Recognition of a PrcB-like protein by a minibinder

A leucine on an exposed β-strand lies at the heart of this site on the protease stability complex PrcB-like protein from Actinoplanes xinjiangensis. Its backbone offers hydrogen bonds to a partner strand, and its side chain offers a nonpolar surface. The partner here is a 92-residue minibinder. All structures and binding outcomes below are computer predictions, not measurements.

Target sequence: MPLVAISPVDSSAIMPGLFLLRTPDEWATQWRRLNYGREPKPELPPVDWDEEVVLFFLLGCRPTTGYRVSIEEVEVLDGELVARVTERRPGDGPTGQALTVPAHAVAIPAADARDSLLLILRVVTDD

Starting binder: MKNYKYKPFVFRARFENEDISLFLFQIGDIEVILDLEKNVYVILDKDGKILAILPIKSEKEVSEEELEDGSIVVIERDGNDFTFYYYKRVEQ

Folding the sequences together gives this model.
Amino acid sequence: MPLVAISPVDSSAIMPGLFLLRTPDEWATQWRRLNYGREPKPELPPVDWDEEVVLFFLLGCRPTTGYRVSIEEVEVLDGELVARVTERRPGDGPTGQALTVPAHAVAIPAADARDSLLLILRVVTDD
Amino acid sequence: MKNYKYKPFVFRARFENEDISLFLFQIGDIEVILDLEKNVYVILDKDGKILAILPIKSEKEVSEEELEDGSIVVIERDGNDFTFYYYKRVEQ
Repeated sequence: MPLVAISPVDSSAIMPGLFLLRTPDEWATQWRRLNYGREPKPELPPVDWDEEVVLFFLLGCRPTTGYRVSIEEVEVLDGELVARVTERRPGDGPTGQALTVPAHAVAIPAADARDSLLLILRVVTDD
Repeated sequence: MKNYKYKPFVFRARFENEDISLFLFQIGDIEVILDLEKNVYVILDKDGKILAILPIKSEKEVSEEELEDGSIVVIERDGNDFTFYYYKRVEQ
């Protein structure tokens, strides 16, 4: 199934984790937390909740710029929703010395939502 | 004929990154925080209320907790592989 990426902006106050968000209220809550204190306030990305749910990954605090995270693949396999997530780390090049909280959200078909999830988190370092 | 009293939720995670120290798992209507700095699992309801705190004692272990509502949480760890079972007690 094709993924529709909704890329949230940085947030320094978010507990790392993976969330399957099934309602507009759940998504709005996470979006507000991610964007707390931002001006101008980013608008909530639209989601067709009749057809879609949101898979939302927060990487956690990182010591510099240059860390990224992406949900690369989402599939249903053997009754589980499988999310393959990649953390990309900066290599030896220069980075900004600021704390960052990388995140990624994707809309997936609501029919793929499951009560059983498998997260596979892998790491790739630039260079 | 056995009565179904539980709705199961499962979250499995494989971390290839050995630096994981803190991670939140949303499992059904609860959350579990993995905290390897404090060596605990913290089980929370959806409002952030602490339901239980379980010690982490080993890289290969099984932890089990019965919550106040009769739901059961089982956490299996094998190195960087974690499996969280949440058996939510449901009324029939």

That leucine is target L119. The binder's first strand pairs with the target from D115 to L121, while its second strand lies against the stretch from target M15 to F19. Each design mutates the best sequence so far, called the parent.

Design 1. The predicted effect of E18S on binding is positive. In the loop after the binder's first strand, glutamate makes no lasting contact, whereas serine grazes target L121 and V123. A small neutral residue may suit these nonpolar neighbours better, though such light contact explains little. E18S is carried forward.

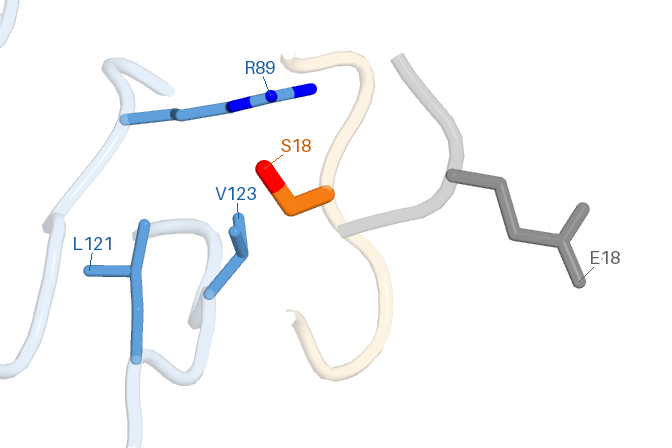
E18S beside target R89, L121 and V123, with the old side chain gray, the new one orange and target residues blue. Throughout, dashed lines are the polar contacts of just the one model drawn; the text goes by what most predictions agree on, which may be fewer bonds.

Design 2. With R12P+A13S, predicted binding drops sharply. In the parent's first strand, R12 forms a salt bridge with target E80 and backbone hydrogen bonds with L117 and L119, while binder A13 rests on L119. The variant has no reliable pose. Proline lacks the amide hydrogen needed for strand pairing, a plausible cause, although the mutations are not separated.

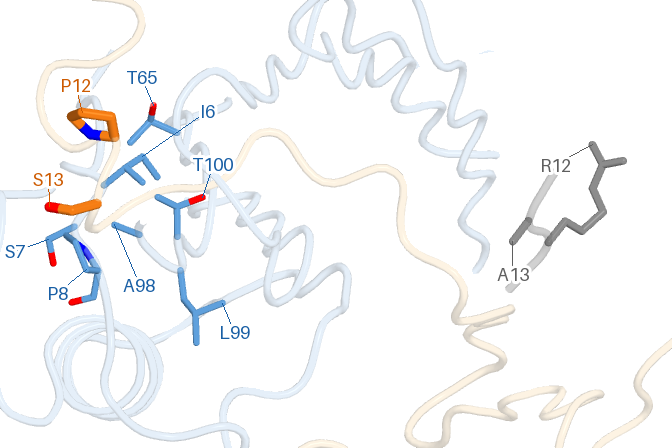
R12P+A13S laid onto the parent's pose, with target I6, S7, P8, T65 and L99 among the residues drawn.

Design 3. In predicted binding, V10I+F11A is neither a gain nor a loss. On the first strand, isoleucine keeps valine's backbone bonds to target D115 and L117 and its contact with S116. Binder F11 covers target L18, L117 and L119, whereas alanine scarcely reaches L117. The contacts do not explain why the pair is tolerated. The parent is unchanged.

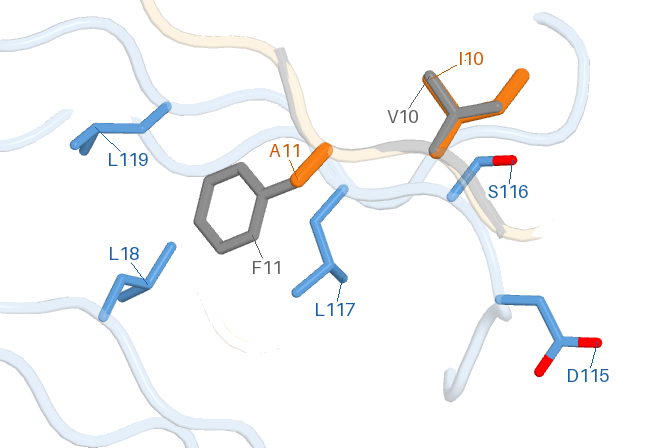
V10I+F11A with target L18, D115, S116, L117 and L119.

Design 4. According to the prediction, V10I+L24P binds far worse than the parent. On the second strand, L24 touches target M15 and F19 and forms a backbone bond with P16. Proline touches M15 and P16 but gives up that bond and F19. Binder position 10 also loses its bond to target D115, and binder I33 leaves M15. Since V10I is tolerated in design 3, disruption of the strand by proline is the likelier cause.

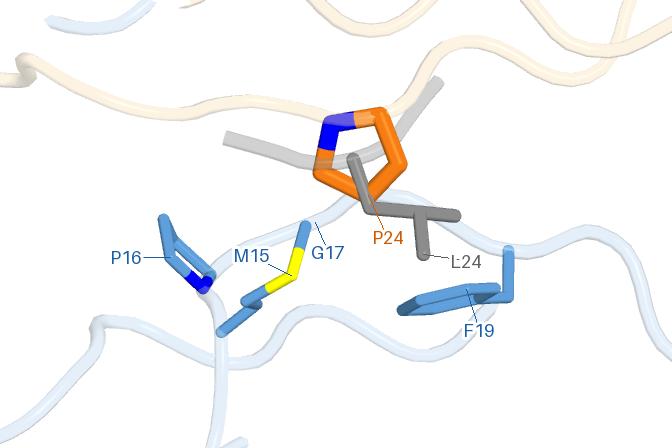
L24P with target M15, P16, G17 and F19.

Design 5. V10M+F11Q has a negative effect on computed binding. Methionine preserves the backbone pairing and adds contact with target E80, while glutamine keeps only L117 of the target leucines under F11. A polar amide may be less welcome there than the alanine of design 3, but methionine could share the blame.

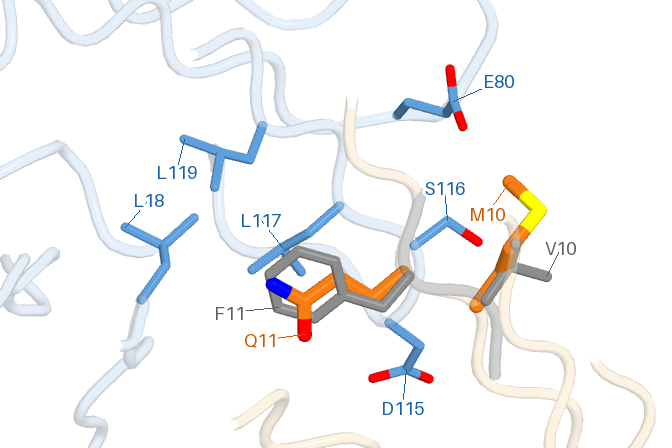
V10M+F11Q with target L18, E80, S116, L117 and L119.

Design 6. Given R12M+F23H, modelled binding falls steeply. No dependable pose emerges. Methionine cannot replace arginine's salt bridge to target E80, and histidine is more polar than binder F23, which reaches from the second strand to target P16, G17, F57 and L119. Either change could be costly.

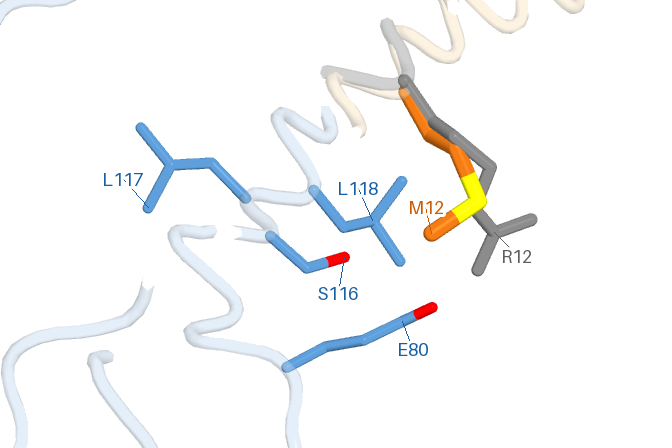
R12M with target E80, S116, L117 and L118.

Design 7. F11L is about level with the parent in predicted binding. Leucine retains contact with target L117 but not with L18 or L119. A smaller hydrophobic side chain apparently suffices in this parent, but the mutation is not carried forward.

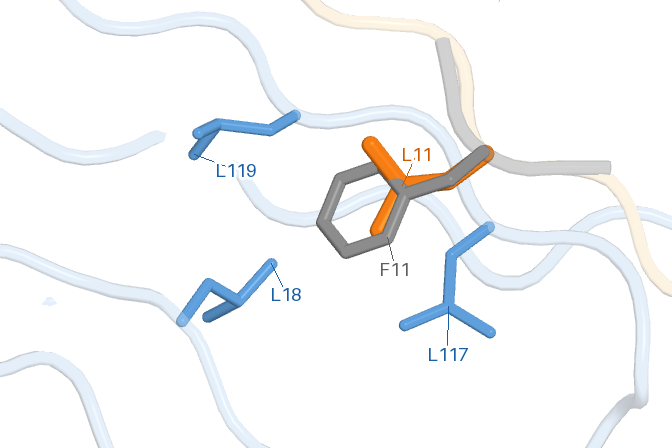
F11L with target L18, L117 and L119.

Design 8. The F23K variant is predicted to bind much worse than the parent. Lysine only brushes target P16 and L121, abandoning the ring's contacts with G17, F57 and L119. Binder I20 also loses target L121. A flexible, charged side chain seems a poor match for this nonpolar patch.

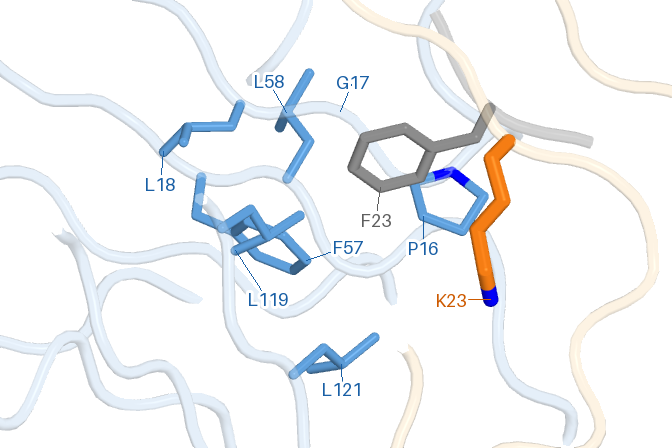
F23K with target P16, G17, F57, L119 and L121.

Design 9. The effect of A13Y on modelled binding is negative. Tyrosine keeps alanine's contact with target L119 and adds L121, and binder I20 gains target P16. However, the parent's hydrogen bond from binder Q26 to the backbone of target L20 disappears. The bulky ring may shift the fit of the strands, so added contact need not help.

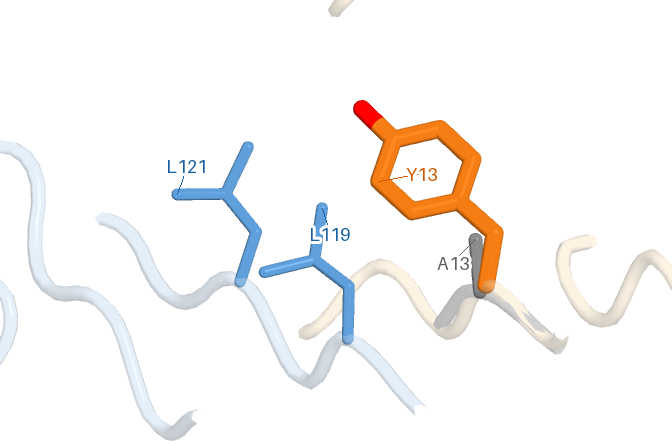
A13Y with target L119 and L121.

Design 10. With F23Y, predicted binding drops a long way. Tyrosine lies against target P16 and L121, losing G17, F57 and L119. Binder I20 loses target L121, and binder Q26 its hydrogen bond. Only a hydroxyl has been added, which suggests that the patch has no room or no polar partner for it.

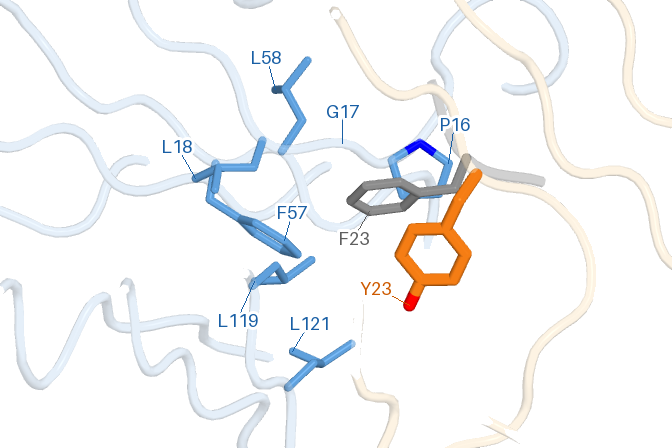
F23Y with target P16, G17, F57, L119 and L121.

Design 11. In computed binding, F9K is a step backward. Like phenylalanine, lysine lies against target D115, and it adds a salt bridge. Yet binder K7 loses its own bridge to D115, and binder V10 loses both its backbone bond to D115 and its contact with target S116. The new ion pair appears to displace an existing one and loosen this end of the first strand.

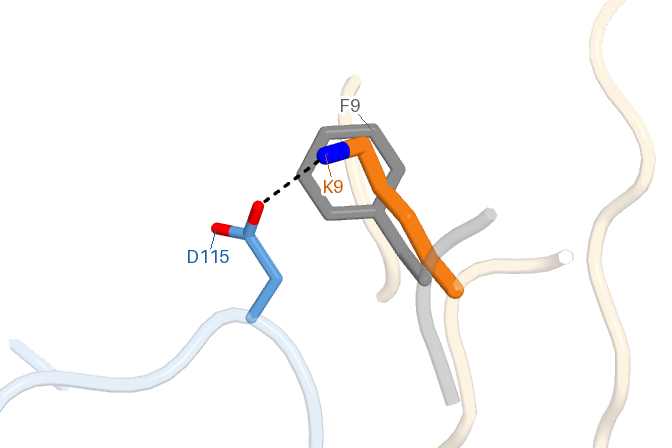
F9K with target D115.

Design 12. The prediction has F9L+L22G binding worse than the parent. Leucine 9 still touches target D115, but binder V10 trades its backbone bond with D115 for one to S116. On the second strand, L22 rests on target M15, whereas glycine only skims M15 and P16. Altered pairing, lost packing and glycine's flexibility may all contribute.

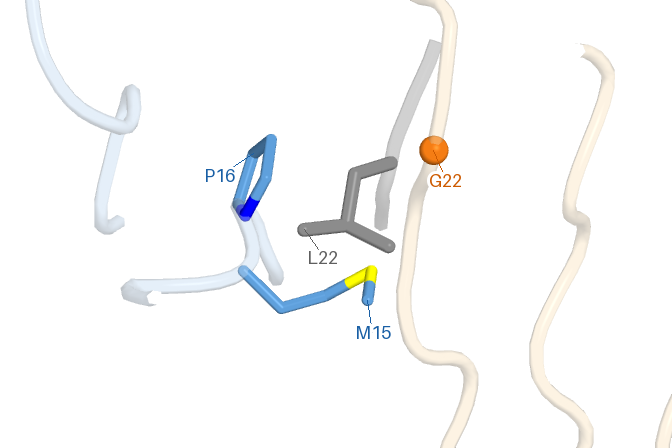
L22G with target M15 and P16.

Design 13. F25Q has a strongly negative predicted effect. This second-strand phenylalanine has no persistent target contact in the parent. Glutamine gains a hydrogen bond to the backbone of target L18, while binder Q26 loses its bond to target L20. That exchange hardly explains so large a decline; perhaps the ring supports the binder's own fold.

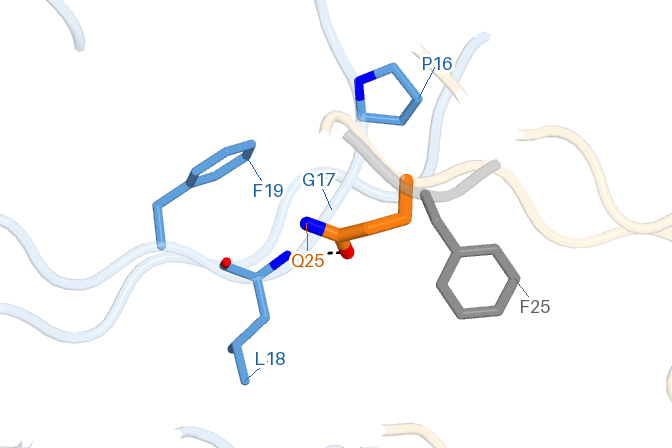
F25Q, with the parent laid onto the new pose, beside target P16, G17, L18 and F19.

Design 14. Given R12Y, expected binding falls sharply. Tyrosine preserves the backbone bonds to target L117 and L119 and the packing against L118, but the salt bridge to E80 is gone. Contacts also shift at binder V10, L24 and Q26. With the local strand pairing intact, the missing charge is the simplest explanation.

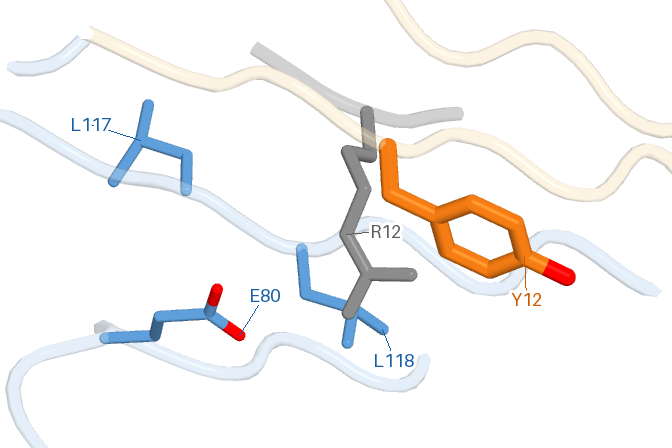
R12Y with target E80, L117 and L118.

Design 15. In predicted binding, L24R+I27Y is an improvement over the parent. Arginine keeps leucine's contacts with target M15 and F19, presumably through its long aliphatic stem, and its backbone now bonds to L18 as well as P16. Binder F23 gains target L18, and binder R12 adds packing against E80. The gain comes despite a like charge near target R33 and the loss of binder Q26's hydrogen bond. Position 27, also on the second strand, makes no stable target contact before or after, but an indirect contribution remains possible. Both mutations are carried forward.

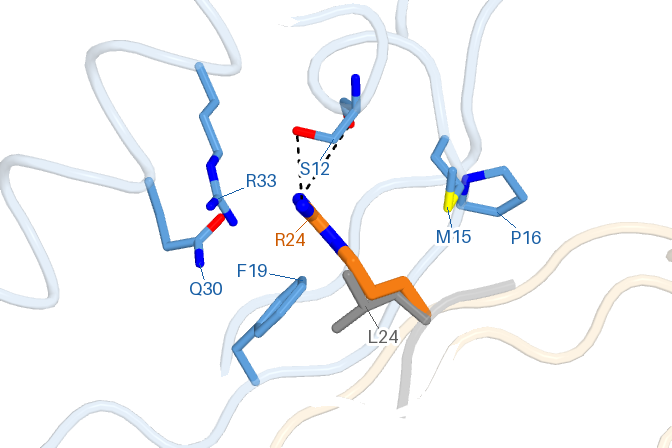
L24R with target M15, P16, F19, Q30 and R33.

Design 16. The F11A variant is predicted to bind far worse than this new parent. Alanine gives up the ring's packing on target L18, L117 and L119, keeping only a glancing contact with L117. Binder A13 and F25 pick up contacts on that leucine patch, while R12 loses packing against target E80. The same mutation is tolerated in design 3, alongside V10I and without L24R+I27Y, so its cost seems to depend on the surrounding sequence.

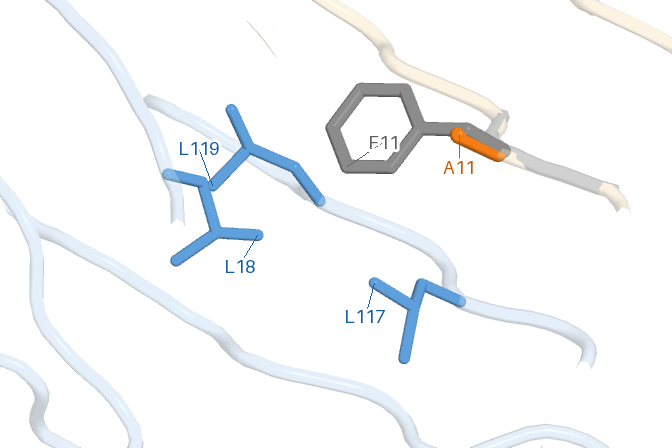
F11A with target L18, L117 and L119.

The best overall is design 15, carrying E18S+L24R+I27Y. It is predicted to bind far better than the starting binder, and its interface is modelled with confidence.

Final binder: MKNYKYKPFVFRARFENSDISLFRFQYGDIEVILDLEKNVYVILDKDGKILAILPIKSEKEVSEEELEDGSIVVIERDGNDFTFYYYKRVEQ

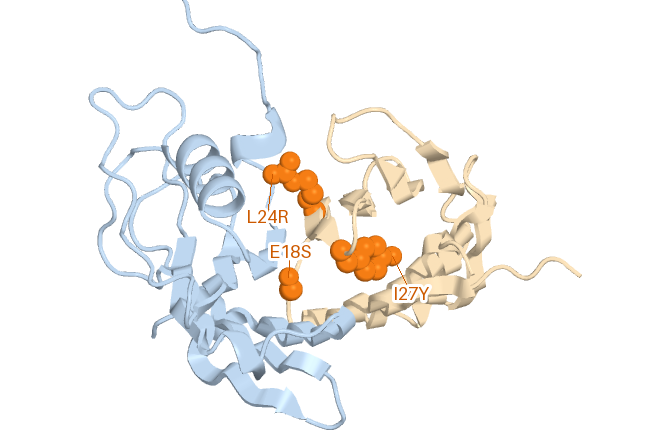
The final complex, with the target pale blue, the binder pale orange and the side chains of E18S+L24R+I27Y as orange spheres.

The predictions favor a binder that pairs backbones along two stretches: positions 10 to 16 with target D115 to V123, and position 24 with target P16 and L18. Among side chains, they favor arginine at 12 opposite target E80 and phenylalanine at 23 against target F57 and L119. A sizeable hydrophobic residue at 11 is the safest cover for the leucine patch. Position 24 suits a side chain long enough to lie on target M15 and F19, with arginine favored in the company of Y27. Small residues do well at 13 and 18, and binder F9, L22 and F25 are best retained.

The changes to avoid, on these predictions, are proline in the pairing strands, loss of the charge at 12, polar groups at 23 or 25, a bulky ring at 13, and a lysine at 9 that may compete with binder K7 for target D115.